# Design review: an antibody Fv against a DUF4242 domain-containing protein

Target, a DUF4242 domain-containing protein from Actinomycetes (possibly a single domain of it): MPRMVITHDVVEIERWLKGKDERAAALGAVGSDVTDFVAADGSTRIAVSATIHDRAALQALIDAPPPEVLAQMESHGVVPPLTVYVEQ

Starting Fv: VH: QVQLVQSGAEVKKPGASVKVSCKASGYTFTSHFMNWVRQAPRQGLEWMGMINPYNGDTRYAQKFKDRVTMTRDTSTSTVYMELSSLRSEDTAVYYCARKYGLLISGGYSDYWGQGTLVTVSS VL: DIVMTQTPLSLSVTPGQPASISCRSSESLENFFRENDLYWYLHKPGQPPQLLIYLASNRASGVPDRFSGSGSGTDFTLKISRVEAEDVGVYYCMQSITGRPTFGGGTKVEIK

The predicted pose of the binder on its target:
Amino acid sequence: MPRMVITHDVVEIERWLKGKDERAAALGAVGSDVTDFVAADGSTRIAVSATIHDRAALQALIDAPPPEVLAQMESHGVVPPLTVYVEQ
Amino acid sequence: QVQLVQSGAEVKKPGASVKVSCKASGYTFTSHFMNWVRQAPRQGLEWMGMINPYNGDTRYAQKFKDRVTMTRDTSTSTVYMELSSLRSEDTAVYYCARKYGLLISGGYSDYWGQGTLVTVSS
Amino acid sequence: DIVMTQTPLSLSVTPGQPASISCRSSESLENFFRENDLYWYLHKPGQPPQLLIYLASNRASGVPDRFSGSGSGTDFTLKISRVEAEDVGVYYCMQSITGRPTFGGGTKVEIK
């Protein structure tokens, strides 16, 4: 099961961090061990790591996200685009 | 209701520039990239580039990179595409189209503007 | 840039008969997640393009089940099991695997 890291900008860090439980629940359909990171340099870049269990479901989420997922991301202050790193 | 409304048709001479506008409504303007796609008469669809309205970052098709500039104005929820050094083969309908998908790669256009005819003739 | 080649250039179809459109890419469209970043659009006269199929084989919302997509890697097909008058237009495949989308040359479908 590969690990994955997703990075992107957010509008503000505190707003993003308040969404932790919702984000973990939303990603629970495709992965586990969801962990949030903030940039040490004080910027508004973040990272999320997870173990991926279902690659096809993740692809569908990324390329055709349900409207409720987009709304949740917006409420957490997510700024696209996302960048995805995958364990080799 | 998502809507993309483009500026009206234009007639230009070879060597001029054209700037087409696309005003977005019905969604958070900065949450989606905007594509620009054109279609010349009796030709297929041709992707020209895209812009991230949040920060203004652009990515251009290689064919157009030296002649196209895409910009946006977040206060009016409007993106612009400017094509310079126009030639007769630039006669086309120009579309803005909202990108759906969370990455730069992948995804598709889900909502399209009505199109703007640009005619280049002497 | 990834070159997308469609065949045939045009189809003249008796209503109710099947149609098949081929799309070939110059490079594999399989992404990291083992899905194909291949999309089909229908462009009807006087309307903007409309998405039919995403990720090679998934019908977009509201698209009738007579449309199906298949294929992988570099070789893809759109099938219409029974062509209807409303299906007239130009069909395009498009790839977006590298974030620089390119379209096939189009296949015009008309009723004879």
């Amino acid at each position: 099961m590969p690990r994955m890291v997703i990075t992107h900008d957010v509008v503000e860090i505190e707003r993003w961090l308040k969404g932790k439980d919702e984000r973990a629940a939303a990603l629970g359909a495709v992965g586990s061990d969801v962990t949030d990171f903030v940039a040490a340099d004080g910027s508004t870049r973040i990272a999320v790591s997870a173990t991926i269990h279902d690659r096809a479901a993740l692809q569908a989420l990324i390329d055709a996200p349900p409207p409720e997922v987009l709304a949740q991301m917006e409420s957490h202050g997510v700024v696209p685009p996302l960048t995805v790193y995958v364990e080799q | 209701q998502v809507q993309l409304v483009q500026s009206g048709a234009e007639v230009k001479k070879p060597g001029a520039s054209v700037k087409v506008s696309c005003k977005a409504s019905g969604y958070t303007f900065t949450s989606h990239f905007m594509n620009w796609v054109r279609q010349a008469p009796r030709q297929g669809l041709e992707w020209m580039g895209m812009i991230n309205p949040y920060n203004g970052d652009t990515r251009y098709a290689q064919k157009f990179k030296d002649r196209v500039t895409m910009t946006r104005d977040t206060s009016t929820s409007t993106v612009y595409m400017e094509l310079s050094s126009l030639r007769s083969e630039d006669t086309a309908v120009y579309y803005c189209a909202r990108k759906y998908g969370l990455l730069i790669s992948g995804g598709y256009s889900d909502y399209w503007g009505q199109g703007t005819l640009v005619t280049v003739s002497s | 840039d990834i070159v997308m080649t469609q065949t045939p250039l045009s189809l003249s179809v008796t209503p109710g008969q099947p149609a098949s459109i081929s799309c070939r890419s110059s490079e594999s469209l399989e992404n990291f997640f083992r899905e194909n970043d291949l999309y089909w659009y229908l462009h009807k006269p006087g309307q903007p393009p409309q998405l039919l199929i995403y990720l090679a084989s998934n019908r977009a919302s509201g698209v009738p089940d007579r449309f199906s997509g298949s294929g992988s890697g570099t070789d893809f097909t759109l099938k219409i099991s029974r062509v209807e008058a409303e299906d007239v237009g130009v069909y395009y495949c498009m790839q977006s695997i590298t974030g620089r989308p390119t379209f096939g040359g189009g296949t015009k479908v008309e009723i004879k």

The site comprises a helical stretch from R55 to D63, a proline-rich turn, a second helix carrying L70, M73 and E74, and a nonpolar loop and strand from V78 to V86. Target residues have no prefix, while H: and L: mark the binder's heavy and light chains. Numbering is sequential along each chain.

CDR-H3 occupies the middle of the site, where H:L102 forms backbone hydrogen bonds with I62 and L82. The other heavy-chain loops meet E74 and V79 to P81, and the light chain lies along the first helix and reaches V86. All structures and binding effects here are computed, not measured in a laboratory. Each variant is built on and compared with the baseline, the best design up to that point.

## 1. H:Y100F and H:L102W

The predicted effect of H:Y100F with H:L102W on binding is about neutral. Without its hydroxyl, H:F100 loses the hydrogen bond to the P65 backbone, and it no longer packs against P65 or L70. The larger H:W102 reaches L70, V78 and P80 but exchanges the backbone bond with I62 for one with D63. These gains and losses may cancel, and neither edit is kept.

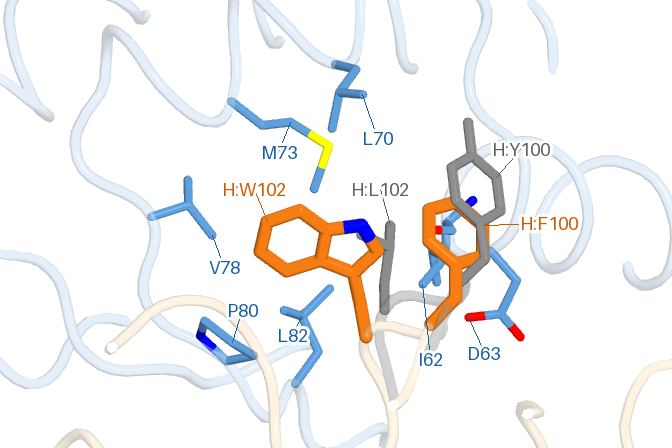
H:L102W and H:Y100F near I62, L70, M73 and L82, with old side chains in gray, new ones in orange and target residues in blue. Each close-up shows one of several predicted models, with close polar atoms joined by dashes; a bond that most other predictions lack is treated as absent in the text.

## 2. L:F32Y and L:L55S

Should L:F32Y and L:L55S be adopted, the target is expected to be held about as tightly. In CDR-L1, L:Y32 still rests on V86 and adds a hydrogen bond to the E87 backbone. In CDR-L2, L:S55 trades packing against Q59 and D63 for a hydrogen bond to D63. The new bonds may do little more than replace bonds to water. The baseline stands.

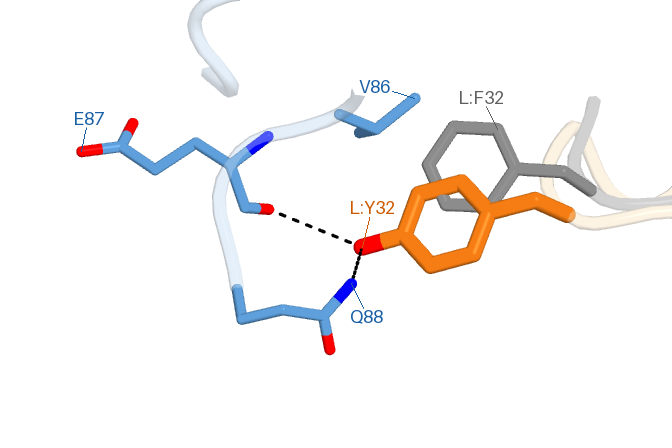
L:F32Y beside target residues V86, E87 and Q88.

## 3. H:S31M and L:R34D

H:S31M with L:R34D leaves the modelled hold on the target far tighter than the baseline's. In CDR-H1, serine only grazes P80, whereas methionine extends across L70, E74 and P80. In CDR-L1, aspartate replaces a positive charge close to R55 and forms a salt bridge with it.

Better burial of nonpolar surface and a switch from repulsion to attraction are both plausible causes, which this variant cannot separate. Both edits enter the baseline.

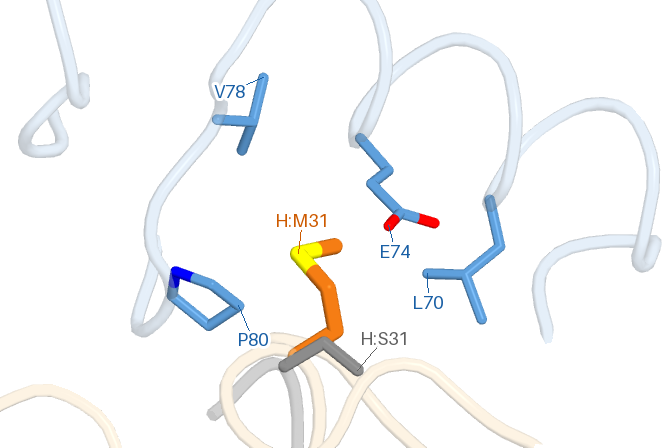
H:S31M with target residues L70, E74, V78 and P80.

## 4. H:L103T

The computed effect of H:L103T is roughly neutral. Threonine at this CDR-H3 position touches I62 and L82, as leucine does, so a smaller side chain seems sufficient. Some contacts lapse elsewhere, including the hydrogen bond from H:N52 to the P80 backbone, at no evident cost. The baseline keeps leucine.

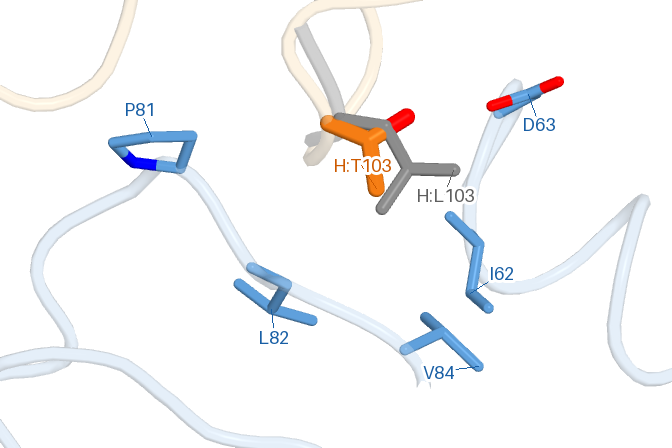
H:L103T among target residues I62, D63, P81, L82 and V84.

## 5. H:Y54R and L:F32R

With H:Y54R and L:F32R in place, the target is predicted to be held more weakly. In CDR-H2, H:Y54 covers V11 and V79, while arginine retains only V79. L:F32 lies against M4, R55 and V86, while arginine merely brushes R55, V86 and Q88.

Both edits put a charge where a ring meets largely nonpolar surface, so either could be responsible. Both are dropped.

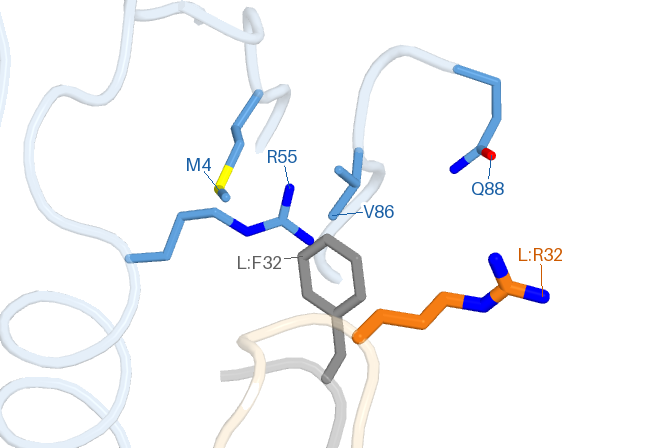
L:F32R near target residues M4, R55, V86 and Q88.

## 6. L:Y54D

L:Y54D leaves the predicted hold about as it was. This light-chain framework tyrosine leans on A64, and aspartate makes no lasting contact with the target. The ring's contact therefore appears to contribute little. The baseline is unchanged.

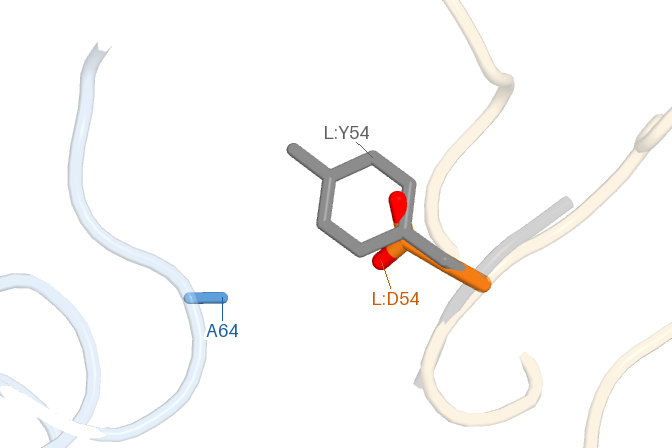
L:Y54D and target residue A64.

## 7. H:Y54I and H:Y108D

The modelled effect of H:Y54I with H:Y108D is strongly negative. H:I54 keeps V79 but loses V11. In CDR-H3, H:Y108 only skims D63, and aspartate has no steady partner on the target.

These modest contact changes do not explain so large a loss. An added negative charge in the vicinity of D63, or poorer support for the loop, might contribute. Both tyrosines stay.

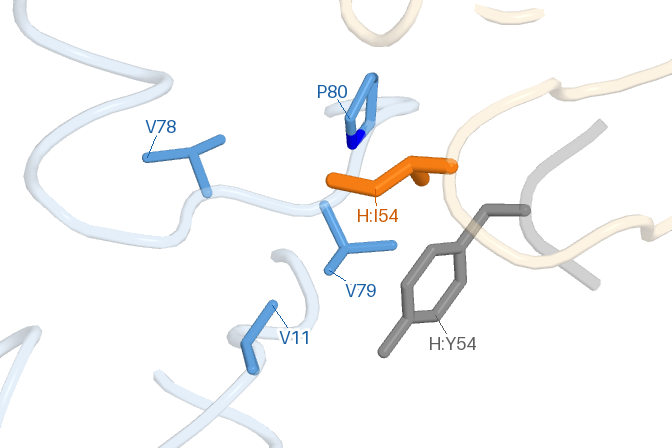
H:Y54I with target residues V11, V78, V79 and P80.

## 8. L:E35S

Should L:E35S be adopted, the target is expected to be held more tightly. Glutamate in this CDR-L1 position simply lies against Q59, whereas serine forms a hydrogen bond with it. The short side chain probably puts its hydroxyl at a suitable distance from the glutamine amide. L:S35 joins the baseline.

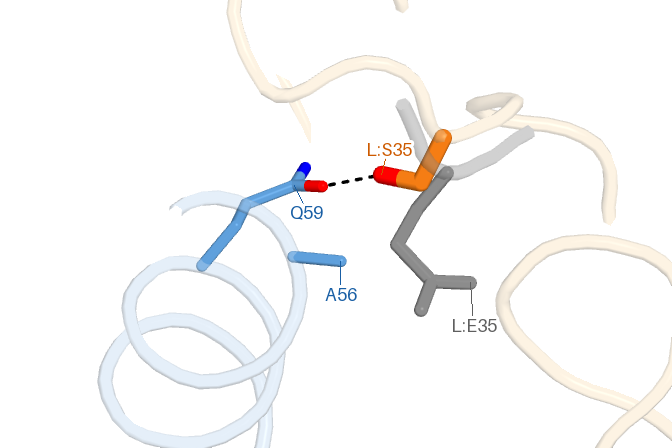
L:E35S beside target residues A56 and Q59.

## 9. L:S35R

L:S35R leaves the computed hold looser than the baseline's. Arginine touches Q59 without the hydrogen bond, and H:F33 loses contact with P80. Long side chains of either charge rank below serine here, which suggests that size and bonding geometry matter more than the sign of the charge. Serine is retained.

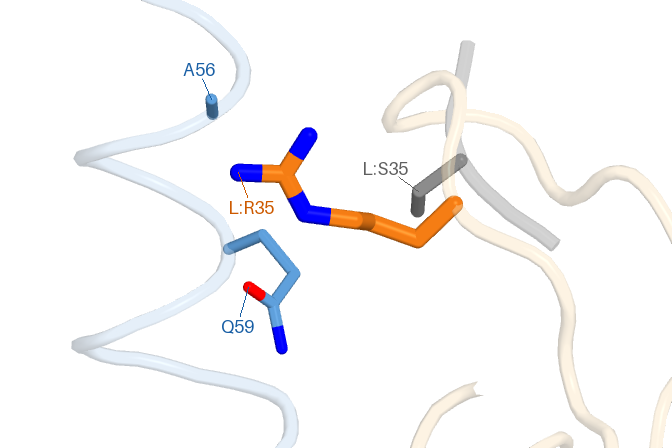
L:S35R beside target residues A56 and Q59.

## 10. H:T30I and H:L103F

The predicted effect of H:T30I with H:L103F is close to neutral. H:I30 stays at the fringe near P80, like the threonine before it. H:F103 keeps I62 and L82, adds Q59, D63 and V84, and bonds to D63 through its backbone.

Meanwhile H:M31 and H:N52 lose their contacts with P80, which may offset the broader packing. Neither edit is carried forward.

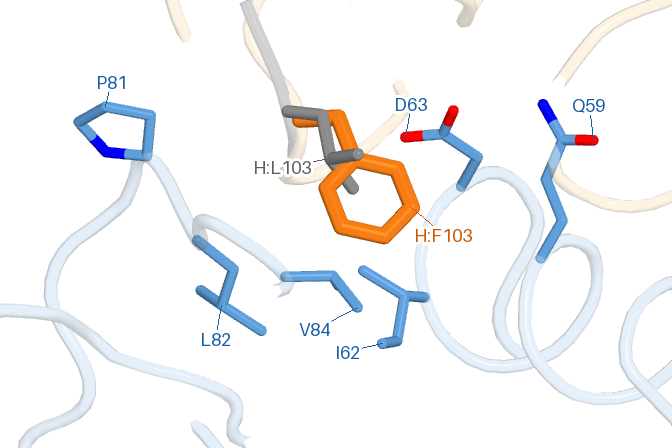
H:L103F among target residues Q59, I62, D63, L82 and V84.

## 11. H:M31L and L:N31Q

If H:M31L and L:N31Q are adopted, the target is predicted to be held more weakly. Leucine meets E74 and P80, as methionine does. In CDR-L1, glutamine is one methylene longer than asparagine and rests on Q59 without bonding to it. The bond from L:S35 to Q59 also disappears.

Losing these bonds is a plausible cause, although a poorer fit of the branched leucine cannot be excluded. The baseline stands.

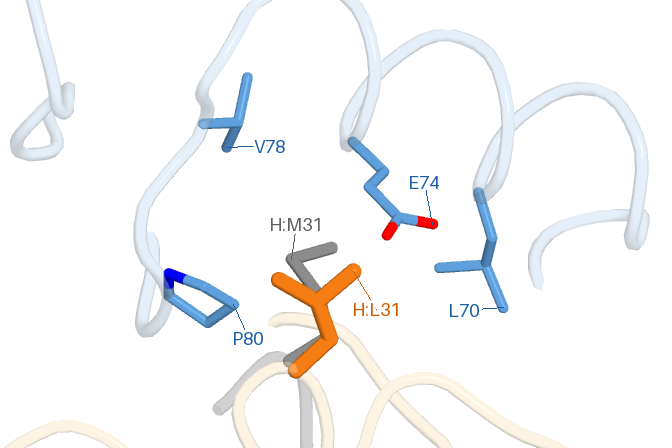
H:M31L with target residues L70, E74, V78 and P80.

## 12. H:L102Y and L:D34E

H:L102Y with L:D34E leaves the modelled hold much as it was. Tyrosine preserves the backbone bonds with I62 and L82, adds one to D63, and extends its packing to I62, P65 and L70. Glutamate still touches R55 but does not form aspartate's salt bridge. The edits may offset each other, or each may matter little. Neither is kept.

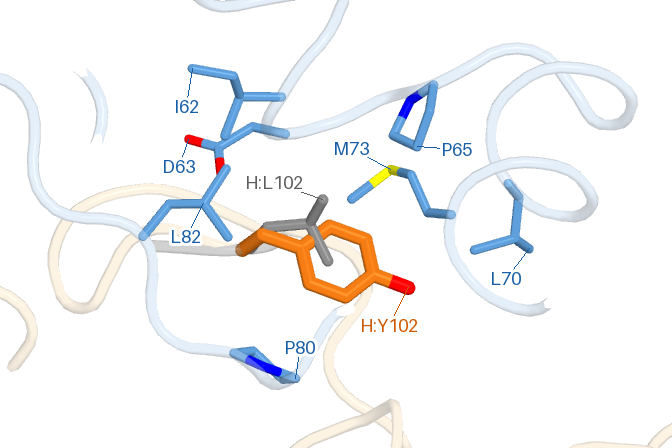
H:L102Y among target residues I62, P65, L70, M73, P80 and L82.

## 13. H:M31N and H:G101N

The computed effect of H:M31N with H:G101N is strongly negative. In the baseline, H:M31 lies against E74 and P80, and the backbone of H:G101 in CDR-H3 bonds to that of D63. The variant cannot be placed reliably on the target, so its contacts are unknown.

Asparagine may be too short and polar to replace methionine, or too restrictive for a loop shape that glycine allows. Both edits are discarded.

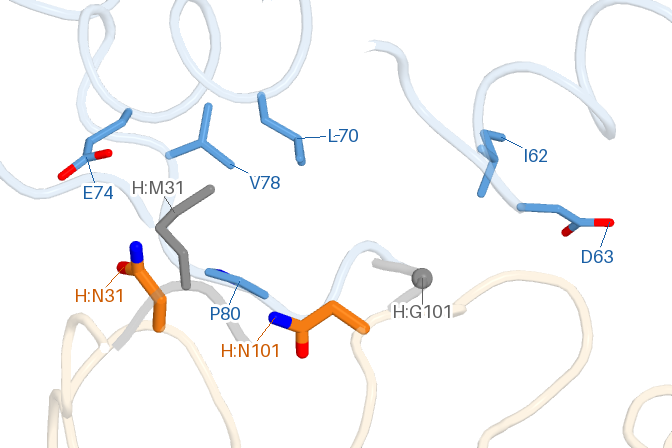
H:M31N and H:G101N, shown with target residues I62, D63, L70, E74 and P80.

## 14. H:M31S

Should H:M31S be adopted, the target is expected to be held far more weakly. Serine touches E74 and gains a hydrogen bond to it, but no longer packs against P80. H:F33 and H:L102 also lose P80, and L:S35 loses its bond to Q59.

This single reversal isolates the value of methionine, which probably completes a nonpolar cluster around P80. The new hydrogen bond does not compensate, and H:M31 stays.

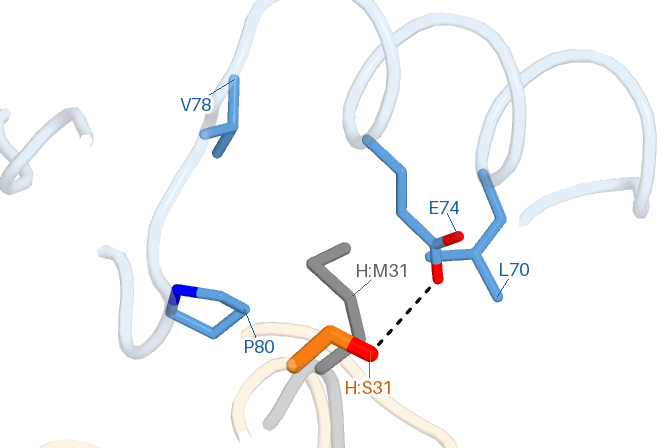
H:M31S with target residues L70, E74, V78 and P80.

## 15. H:G101A and L:D34R

H:G101A with L:D34R leaves the predicted hold far looser. Alanine loses glycine's backbone bond with D63 and makes only glancing contact with I62 and D63. Arginine removes the salt bridge and again sets a positive charge beside R55. Either a disturbed loop or charge repulsion could account for the loss, and neither edit is kept.

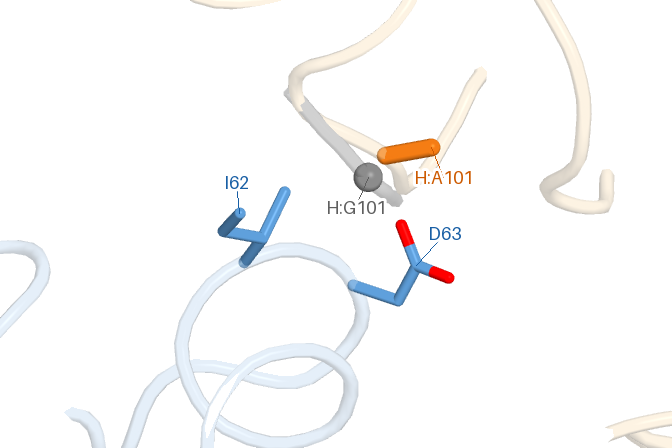
H:G101A next to target residues I62 and D63.

## 16. H:L102I and H:L103I

The modelled effect of H:L102I with H:L103I is negative. H:I102 keeps the backbone bonds, but its side chain gives up P80 for I62. H:I103 meets the same residues as leucine. Elsewhere, H:F33 loses P80 and L:F33 loses R55.

Isoleucine branches closer to the backbone and may fit less well. Since the similarly branched threonine is tolerated in place of H:L103, H:L102I is the likelier cause, though it is not tested alone. The baseline keeps both leucines.

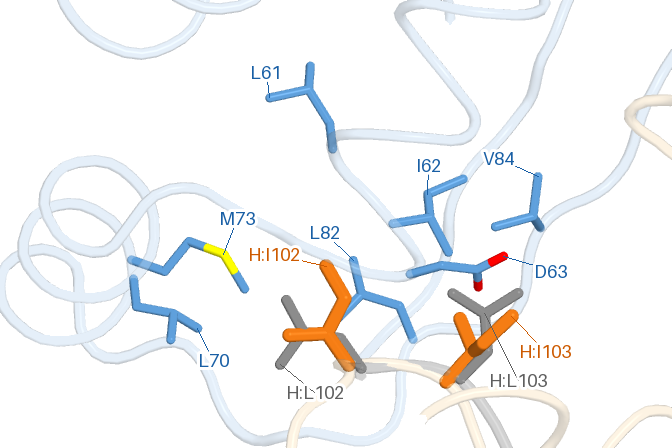
H:L102I and H:L103I among target residues I62, D63, M73, L82 and V84.

## 17. H:L103T and L:L55W

With H:L103T and L:L55W adopted, the target is predicted to be held more tightly. L:L55 touches only A60, whereas tryptophan spans Q59, A60, D63 and A64. H:T103 keeps I62 and L82 and bonds to D63 through both side chain and backbone. H:L102 also gains a backbone bond to D63, and the acidic L:D37 no longer sits close to that carboxylate.

H:L103T alone is about neutral on an earlier baseline (variant 4), so the gain probably comes from the tryptophan or from the pair acting together. Both edits are carried forward.

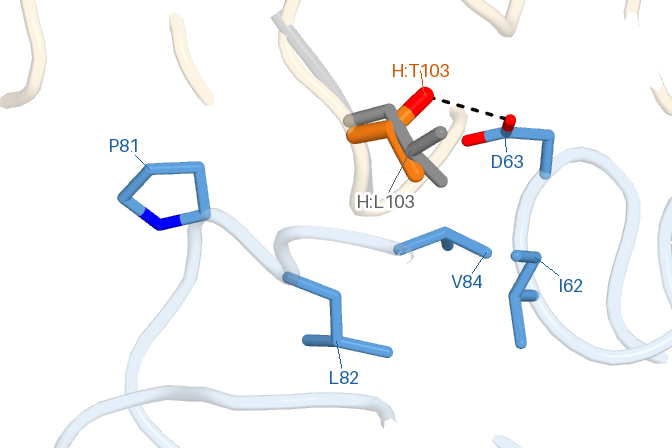
H:L103T among target residues I62, D63, P81, L82 and V84.

## The resulting design

Variant 17 is the best overall, with predicted binding far stronger than the starting Fv's. It carries H:S31M, H:L103T, L:R34D, L:E35S and L:L55W.

Its sequence: VH: QVQLVQSGAEVKKPGASVKVSCKASGYTFTMHFMNWVRQAPRQGLEWMGMINPYNGDTRYAQKFKDRVTMTRDTSTSTVYMELSSLRSEDTAVYYCARKYGLTISGGYSDYWGQGTLVTVSS VL: DIVMTQTPLSLSVTPGQPASISCRSSESLENFFDSNDLYWYLHKPGQPPQLLIYWASNRASGVPDRFSGSGSGTDFTLKISRVEAEDVGVYYCMQSITGRPTFGGGTKVEIK

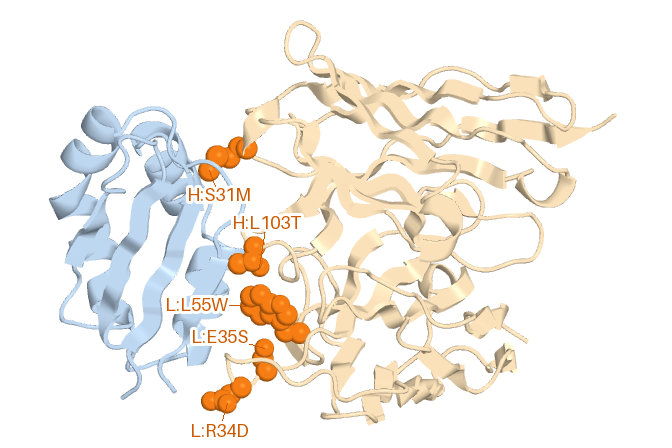
The whole final complex, with the target in pale blue, the binder in pale orange and side chains that differ from the start as orange spheres.

## What this target wants from a binder

The predictions favor nonpolar coverage around L70, M73 and P80. The clearest case is H:M31, whose long, flexible side chain shares P80 with H:F33 and H:L102. They also favor a CDR-H3 that bonds to the target backbone at I62 and L82, with H:G101 and H:L102 retained. Larger aromatics in place of H:L102 or H:L103 bring no net gain in the pairs tried.

Along the first helix, the preferred partners are short and polar: L:D34 for the charge of R55, and L:N31 and L:S35 for hydrogen bonds to Q59. Around D63, the favored combination is the broad ring of L:W55 with the hydroxyl of H:T103.

Single edits argue against serine in place of H:M31 and against long, charged replacements for L:S35. Paired edits argue, less directly, against a positive charge facing R55, a side chain at H:G101, isoleucine for H:L102, and removal of the rings of H:Y54, H:Y108 and L:F32.